Client: The target is a phage tail assembly protein from Enterobacterales: MTRPIKRGETMIDKVRITEAMSQPGSLRGLKLFDVVQSDVDSMIKLLPRVTEPQLTEVDIITMHSYDFGLLVSAAVSFLAPPSAR

The starting design is a 65-residue minibinder: SEEEDRELLRAALSRILRLVRAFRRILRRLRRAGASESSYKRAFVLFRASARPIVRDYKRRRASQ

A model of the two together, with the target as the first chain:
Amino acid sequence: MTRPIKRGETMIDKVRITEAMSQPGSLRGLKLFDVVQSDVDSMIKLLPRVTEPQLTEVDIITMHSYDFGLLVSAAVSFLAPPSAR
Amino acid sequence: SEEEDRELLRAALSRILRLVRAFRRILRRLRRAGASESSYKRAFVLFRASARPIVRDYKRRRASQ
């Protein structure tokens, strides 16, 4: 289990939830399309399922746009091979 | 082949990660400037628009194998 630490924001740690990691190898590409092409509405529905501790839709709607942007960026980065680090 | 598919995906993800780094840099600049919500929306639109051709190219190359 990797524990990336970001300054002041615990919700970045929540992006590493394993649901995306349990996908078969070829399905990682499909998740990439969903995350990259998603609207804000799609991310509001996706992020509660992949965050630990689990965020609610209200948490995501009310967070600062900066924090939301960092969370989206972390989710997209999660699709890269973890062993590449 | 499966090995070629994996290499194509890796290349696409590498390009996407570069976009992610640029996106984070834009977000930091907007934070420092005290930018409006509309500025953040424009940054997201730019990120998605920049990523779309990379994803499209990946799908096209995968289909041609």

Where do they meet?

Consultant: At a mostly helical site. Binder helix 1 runs along the target from Y66 to A80, while helix 2 reaches target F33, S38 and the stretch from S65 to V72. All structures and outcomes here are predicted, not measured. Each variant is compared with the reference, the best design so far.

Client: What does R31H do in helix 1?

Consultant: Predicted binding is stronger, so this becomes the reference. Both side chains rest against target Y66, but histidine's compact ring may suit that aromatic neighbour better. Binder R21 also gains a hydrogen bond to the target's A84 backbone.

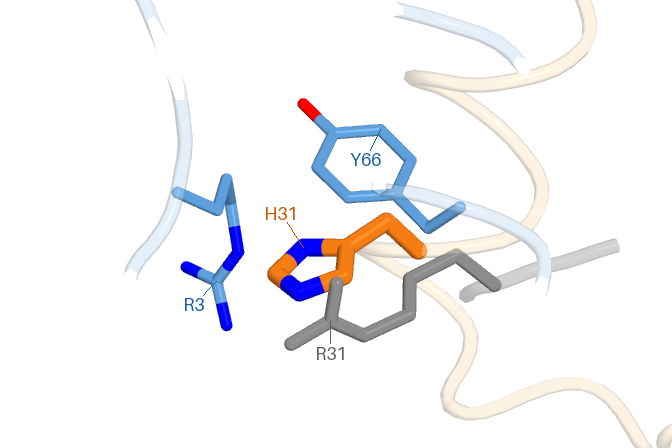
R31H near target R3 and Y66, with the old side chain gray, the new orange and target residues blue. These views use one predicted model apiece and draw its polar contacts as dashes; the text follows the consensus of the predictions, so the two can differ.

Client: And Y40F, in helix 2?

Consultant: The modelled interaction gets weaker. Without its hydroxyl, the ring keeps target S65 and Y66 but loses H64, which may explain the drop.

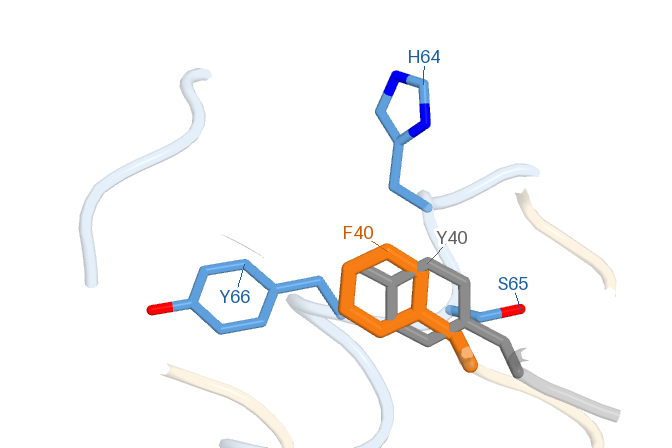
Y40F beside target H64, S65 and Y66.

Client: What about R24A/R28E/R48Q, across both helices?

Consultant: A predicted loss. Alanine gives up binder R24's hydrogen bonds to target S73 and S77 and its contact with L70. Binder E28 gains a hydrogen bond to target Y66, and position 48 trades target Q37 for a bond to the S38 backbone. Losing R24 may outweigh these gains, but no edit is isolated.

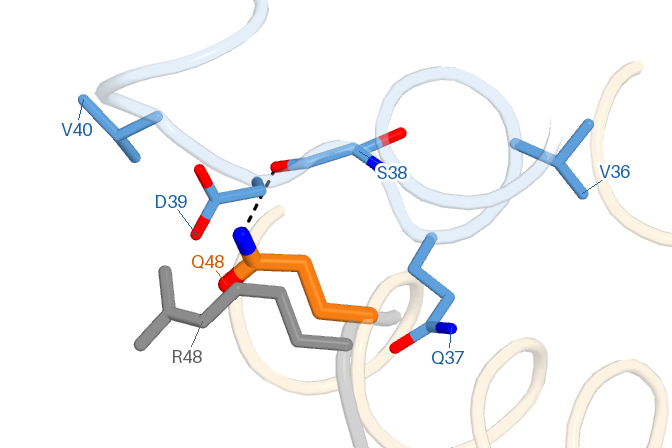
R48Q with target V36 through V40.

Client: How does Y40F/K59E fare?

Consultant: It is less likely to bind, by the model. Position 40 again loses target H64. Farther along helix 2, K59's salt bridge to target D34 disappears, as expected when an acid replaces a base.

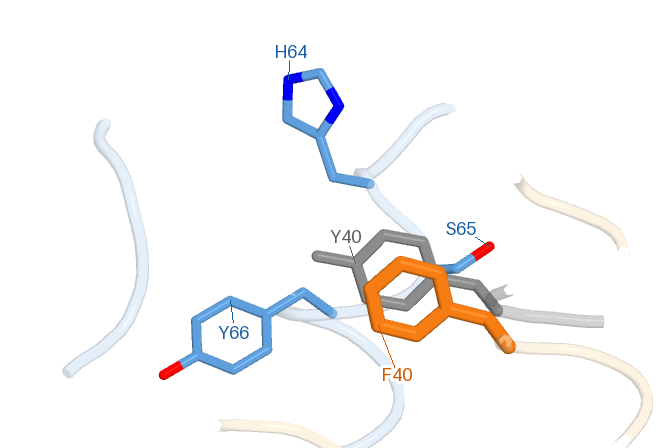
Y40F against target H64, S65 and Y66.

Client: And F44Y/K59I, both in helix 2?

Consultant: Predicted binding is weaker. Tyrosine keeps target F68 and G69 and adds a hydrogen bond to G69's backbone, but isoleucine forfeits the salt bridge to target D34. An added hydrogen bond does not ensure a net gain.

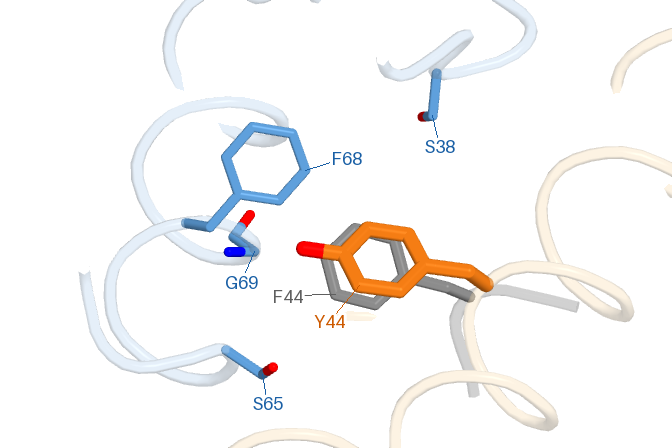
F44Y among target S38, S65, F68 and G69.

Client: What happens with I16M in helix 1?

Consultant: It is inferior by the score. Methionine retains target F33 and reaches V76, while binder R21 and R24 lose target A84 and L70, respectively. The longer, flexible chain may shift how the helix sits.

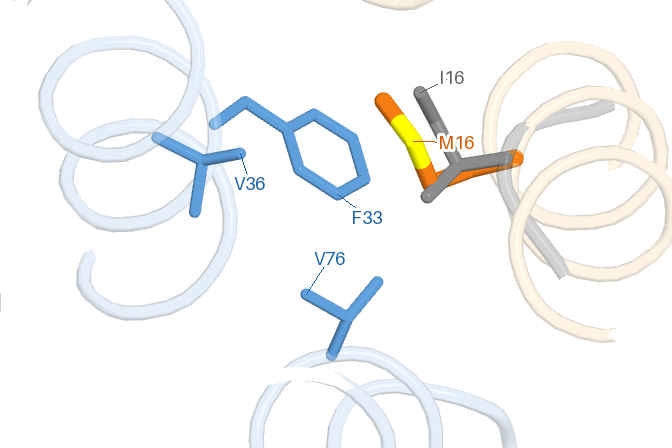
I16M near target F33, V36 and V76.

Client: And A12L/V20A, on the same helix?

Consultant: A predicted gain, and both edits join the reference. Position 12 still only grazes target F33. Position 20 exchanges packing against target S73 and V76 for a hydrogen bond from its own backbone to S73. Binder I16 moves from target F33 to V36 and binder L27 gains target L70, though binder R24 loses its bond to target S77. The smaller alanine may let the helix settle closer, but either edit could be responsible.

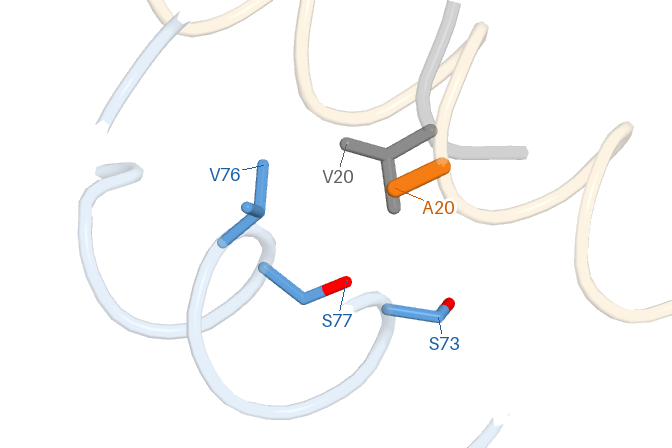
V20A facing target S73, V76 and S77.

Client: What does the reversal H31R do now?

Consultant: It weakens the modelled interaction. Either residue contacts target Y66, so the contacts don't explain it, but histidine is now preferred in two backgrounds.

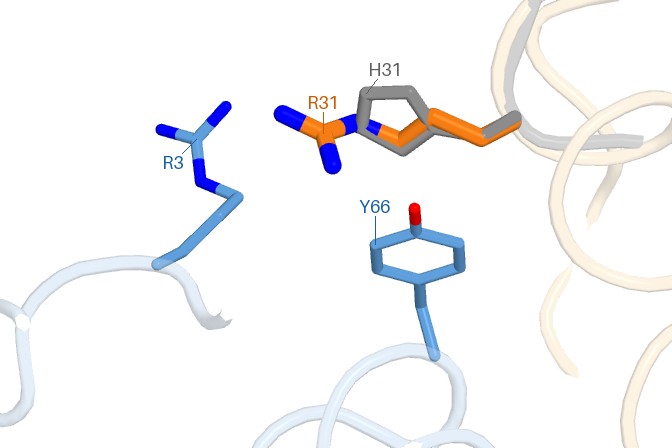
H31R near target R3 and Y66.

Client: How about R28E/Y40F/R48Q?

Consultant: This variant is more likely to bind, by the model, and becomes the reference. Position 28 still only brushes target Y66, binder F40 keeps target H64, S65 and Y66, and binder Q48 preserves the bond to the target's S38 backbone. Binder E37 and K41 gain packing against target S65, and binder L12 against target F33. Each edit appears in an earlier losing variant, so context seems to matter.

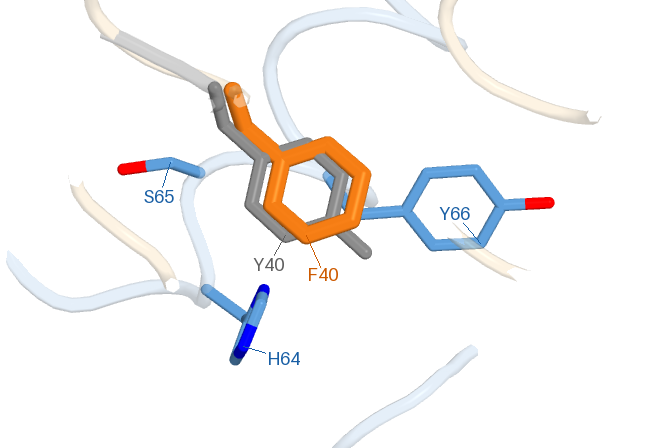
Y40F alongside target H64, S65 and Y66.

Client: What of L13F/A51D, one in each helix?

Consultant: Predicted binding is far weaker. Phenylalanine extends position 13's contact from target L79 to A80 and P81, while position 51 still only skims target V36 and Q37. The ring may crowd the site, or aspartate may be costly beside nonpolar V36.

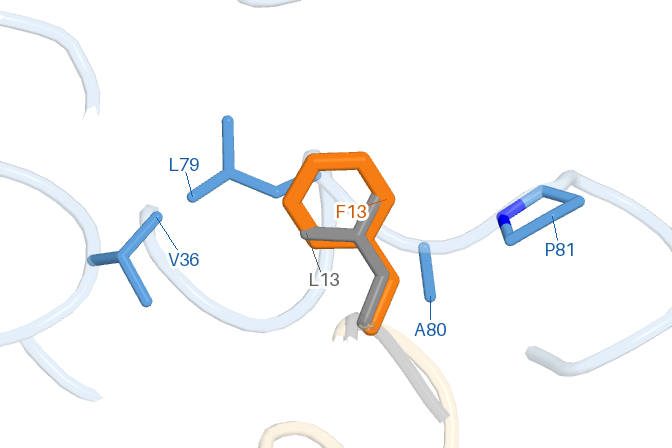
L13F with target V36, L79, A80 and P81.

Client: And R21K/S38A, changing the binder's own S38?

Consultant: Predicted binding is about the same, so the reference stays. Lysine loosens position 21's contact with target R85. Binder position 38, in helix 2, has no lasting target contact either way.

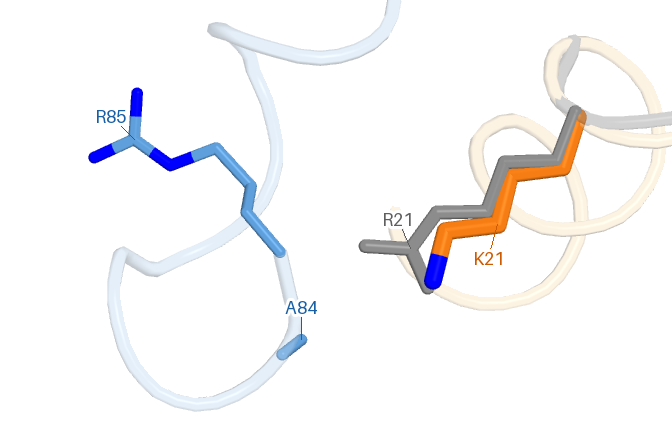
R21K near target A84 and R85.

Client: What about R21E/F40L?

Consultant: It is roughly level by the score, and is not kept. Glutamate lets go of target R85, and leucine holds target S65 and Y66 without H64. The lost contacts appear dispensable in this background.

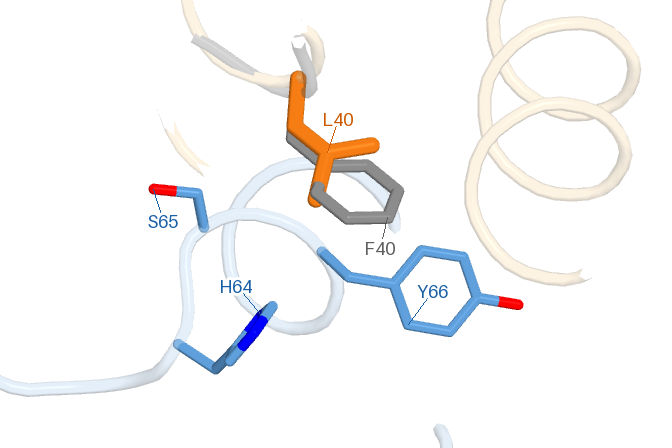
F40L beside target H64, S65 and Y66.

Client: And R21K/V55W?

Consultant: The modelled interaction gets weaker. Lysine loses target R85, while position 55, in helix 2, goes from target F33 and Q37 to L32, F33 and V36. Binder L12 loses target F33. Since R21K is tolerated alongside S38A, tryptophan's bulk is the likelier cause.

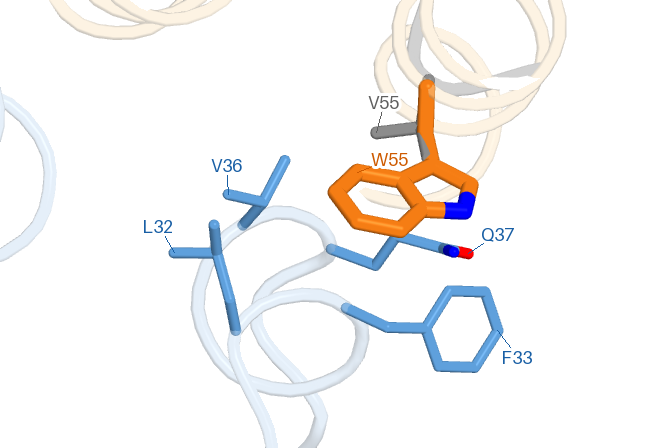
V55W among target L32, F33, V36 and Q37.

Client: How does H31S/K41T compare?

Consultant: There is little predicted change, and the reference stands. Serine still meets target Y66, while threonine, in helix 2, largely releases target S65. A ring therefore seems unnecessary at 31, and arginine's length or charge may be its drawback.

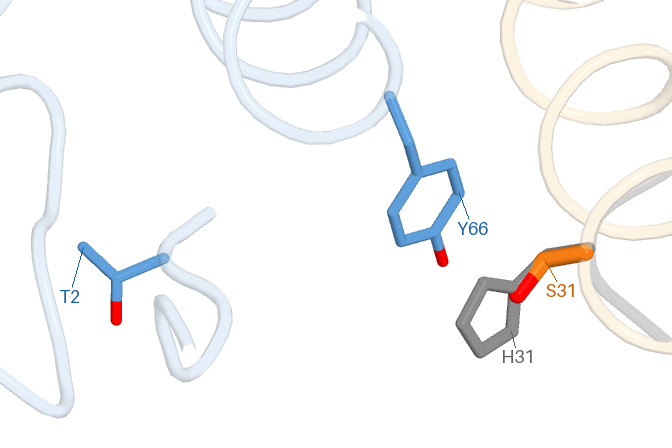
H31S near target T2 and Y66.

Client: What about R10L/Y58L, toward the binder's two ends?

Consultant: A large predicted loss. Position 10 stays at the fringe of target P81, and position 58 still meets target F33, but binder L12 and L13 lose target F33 and L79, respectively. Leucine may replace an aromatic pairing poorly, though R10L could contribute.

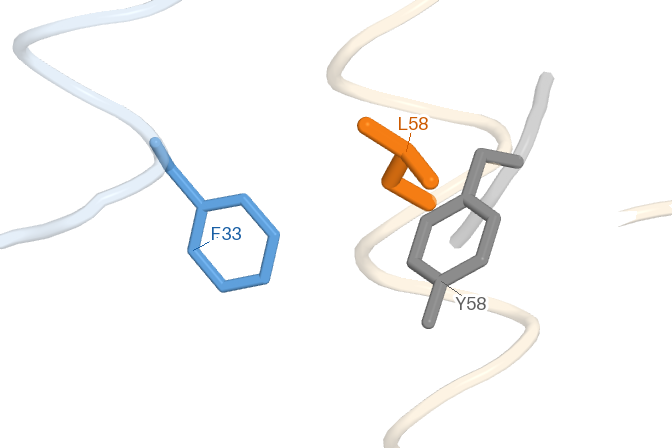
Y58L against target F33.

Client: And R21S/F47A?

Consultant: It is much less likely to bind, by the model. Serine loses target R85, and alanine, in helix 2, loses target S38. Because other variants tolerate losing R85, removal of the large F47 ring is the likelier cause.

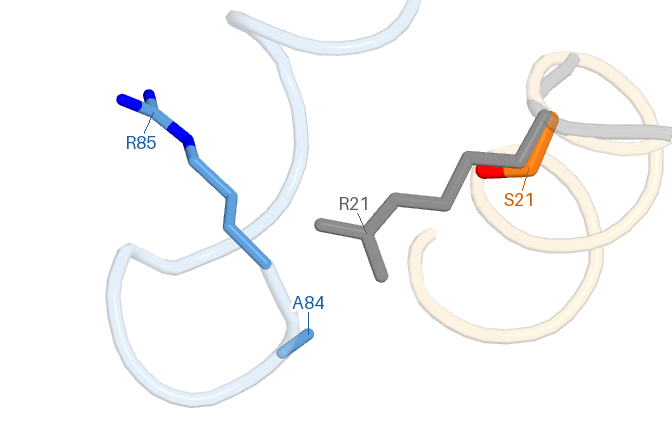
R21S near target A84 and R85.

Client: What does R24A do alone?

Consultant: The modelled interaction is essentially unchanged, and the edit is not kept. In this reference, arginine only brushes target L70 and S73, as does alanine. Its earlier hydrogen bonds are already gone, apparently leaving little to lose.

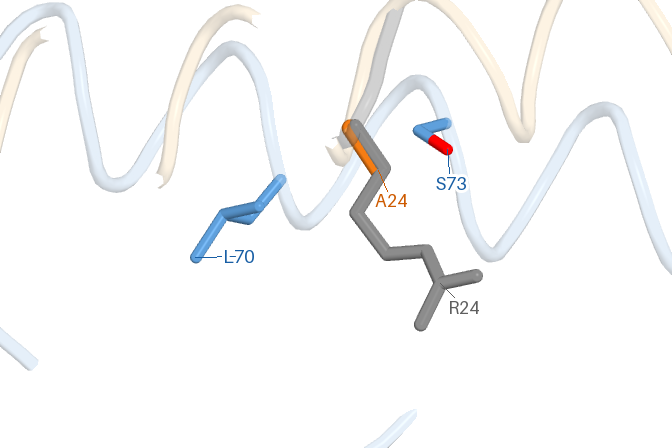
R24A facing target L70 and S73.

Client: How about L17R/A20T in helix 1?

Consultant: It is far inferior by the score. Leucine nestles against target S77, A80, A84 and R85, whereas arginine merely skims A80 and P82. Threonine touches target S73 but loses the backbone hydrogen bond. Charge at 17, bulk at 20 or both may unseat the helix.

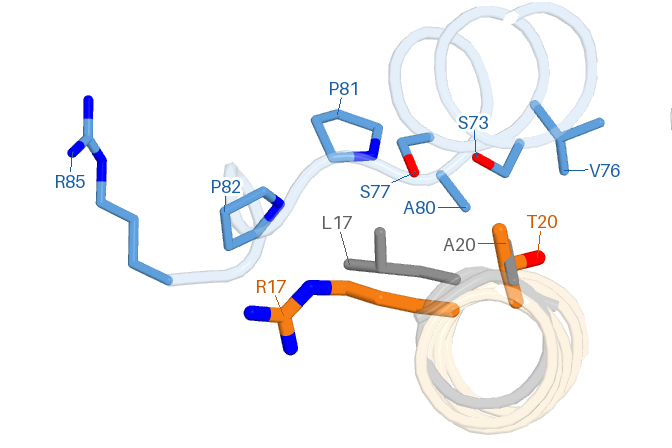
L17R/A20T with target S73, V76, S77, A80, P82 and R85.

Client: And A20P/F47Y?

Consultant: Predicted binding is much weaker. Proline keeps the bond to target S73 and adds packing there and at V76, while tyrosine keeps target S38 and adds a hydrogen bond. These contacts don't explain the loss, but proline's tendency to distort helices might.

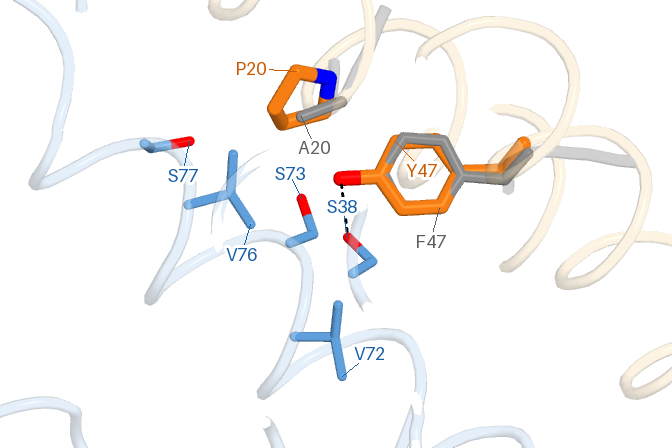
A20P/F47Y with target S38, V72, S73, V76 and S77.

Client: Which design is best overall?

Consultant: The one carrying A12L/V20A/R28E/R31H/Y40F/R48Q. It is far superior to the start by the score, and its interface is confidently predicted. Its sequence is: SEEEDRELLRALLSRILRLARAFRRILERLHRAGASESSFKRAFVLFQASARPIVRDYKRRRASQ

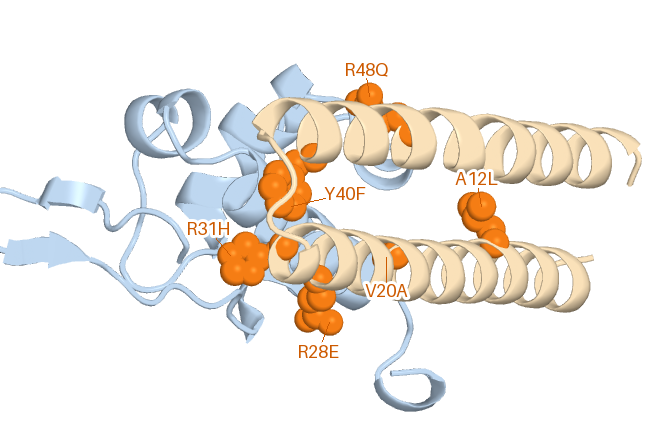
The final complex, with the target pale blue, the binder pale orange and side chains changed from the start as orange spheres.

Client: What does this target want from a binder?

Consultant: The predictions favor two helices with a mostly nonpolar face. On helix 1, that means L12 at target F33, L13 at target L79, I16 at target V36 and L17 around target A80. A small alanine at 20 faces target S73, binder F23 and L27 cover target G69, and histidine suits position 31 better than arginine.

On helix 2, they favor a hydrophobic residue at 40 beside target S65 and Y66, phenylalanines at 44 and 47 around target S38, and V55 with aromatic Y58 against target F33. Binder E37 and Q48 supply hydrogen bonds to target S65 and S38, respectively, and lysine seems worth keeping at 59.

Binder positions 21 and 24 look tolerant in the final design. Though the evidence comes from combined edits, the predictions argue against proline at 20, charge at 17 or 51, bulky rings at 13 or 55, and removing the rings at 47 or 58.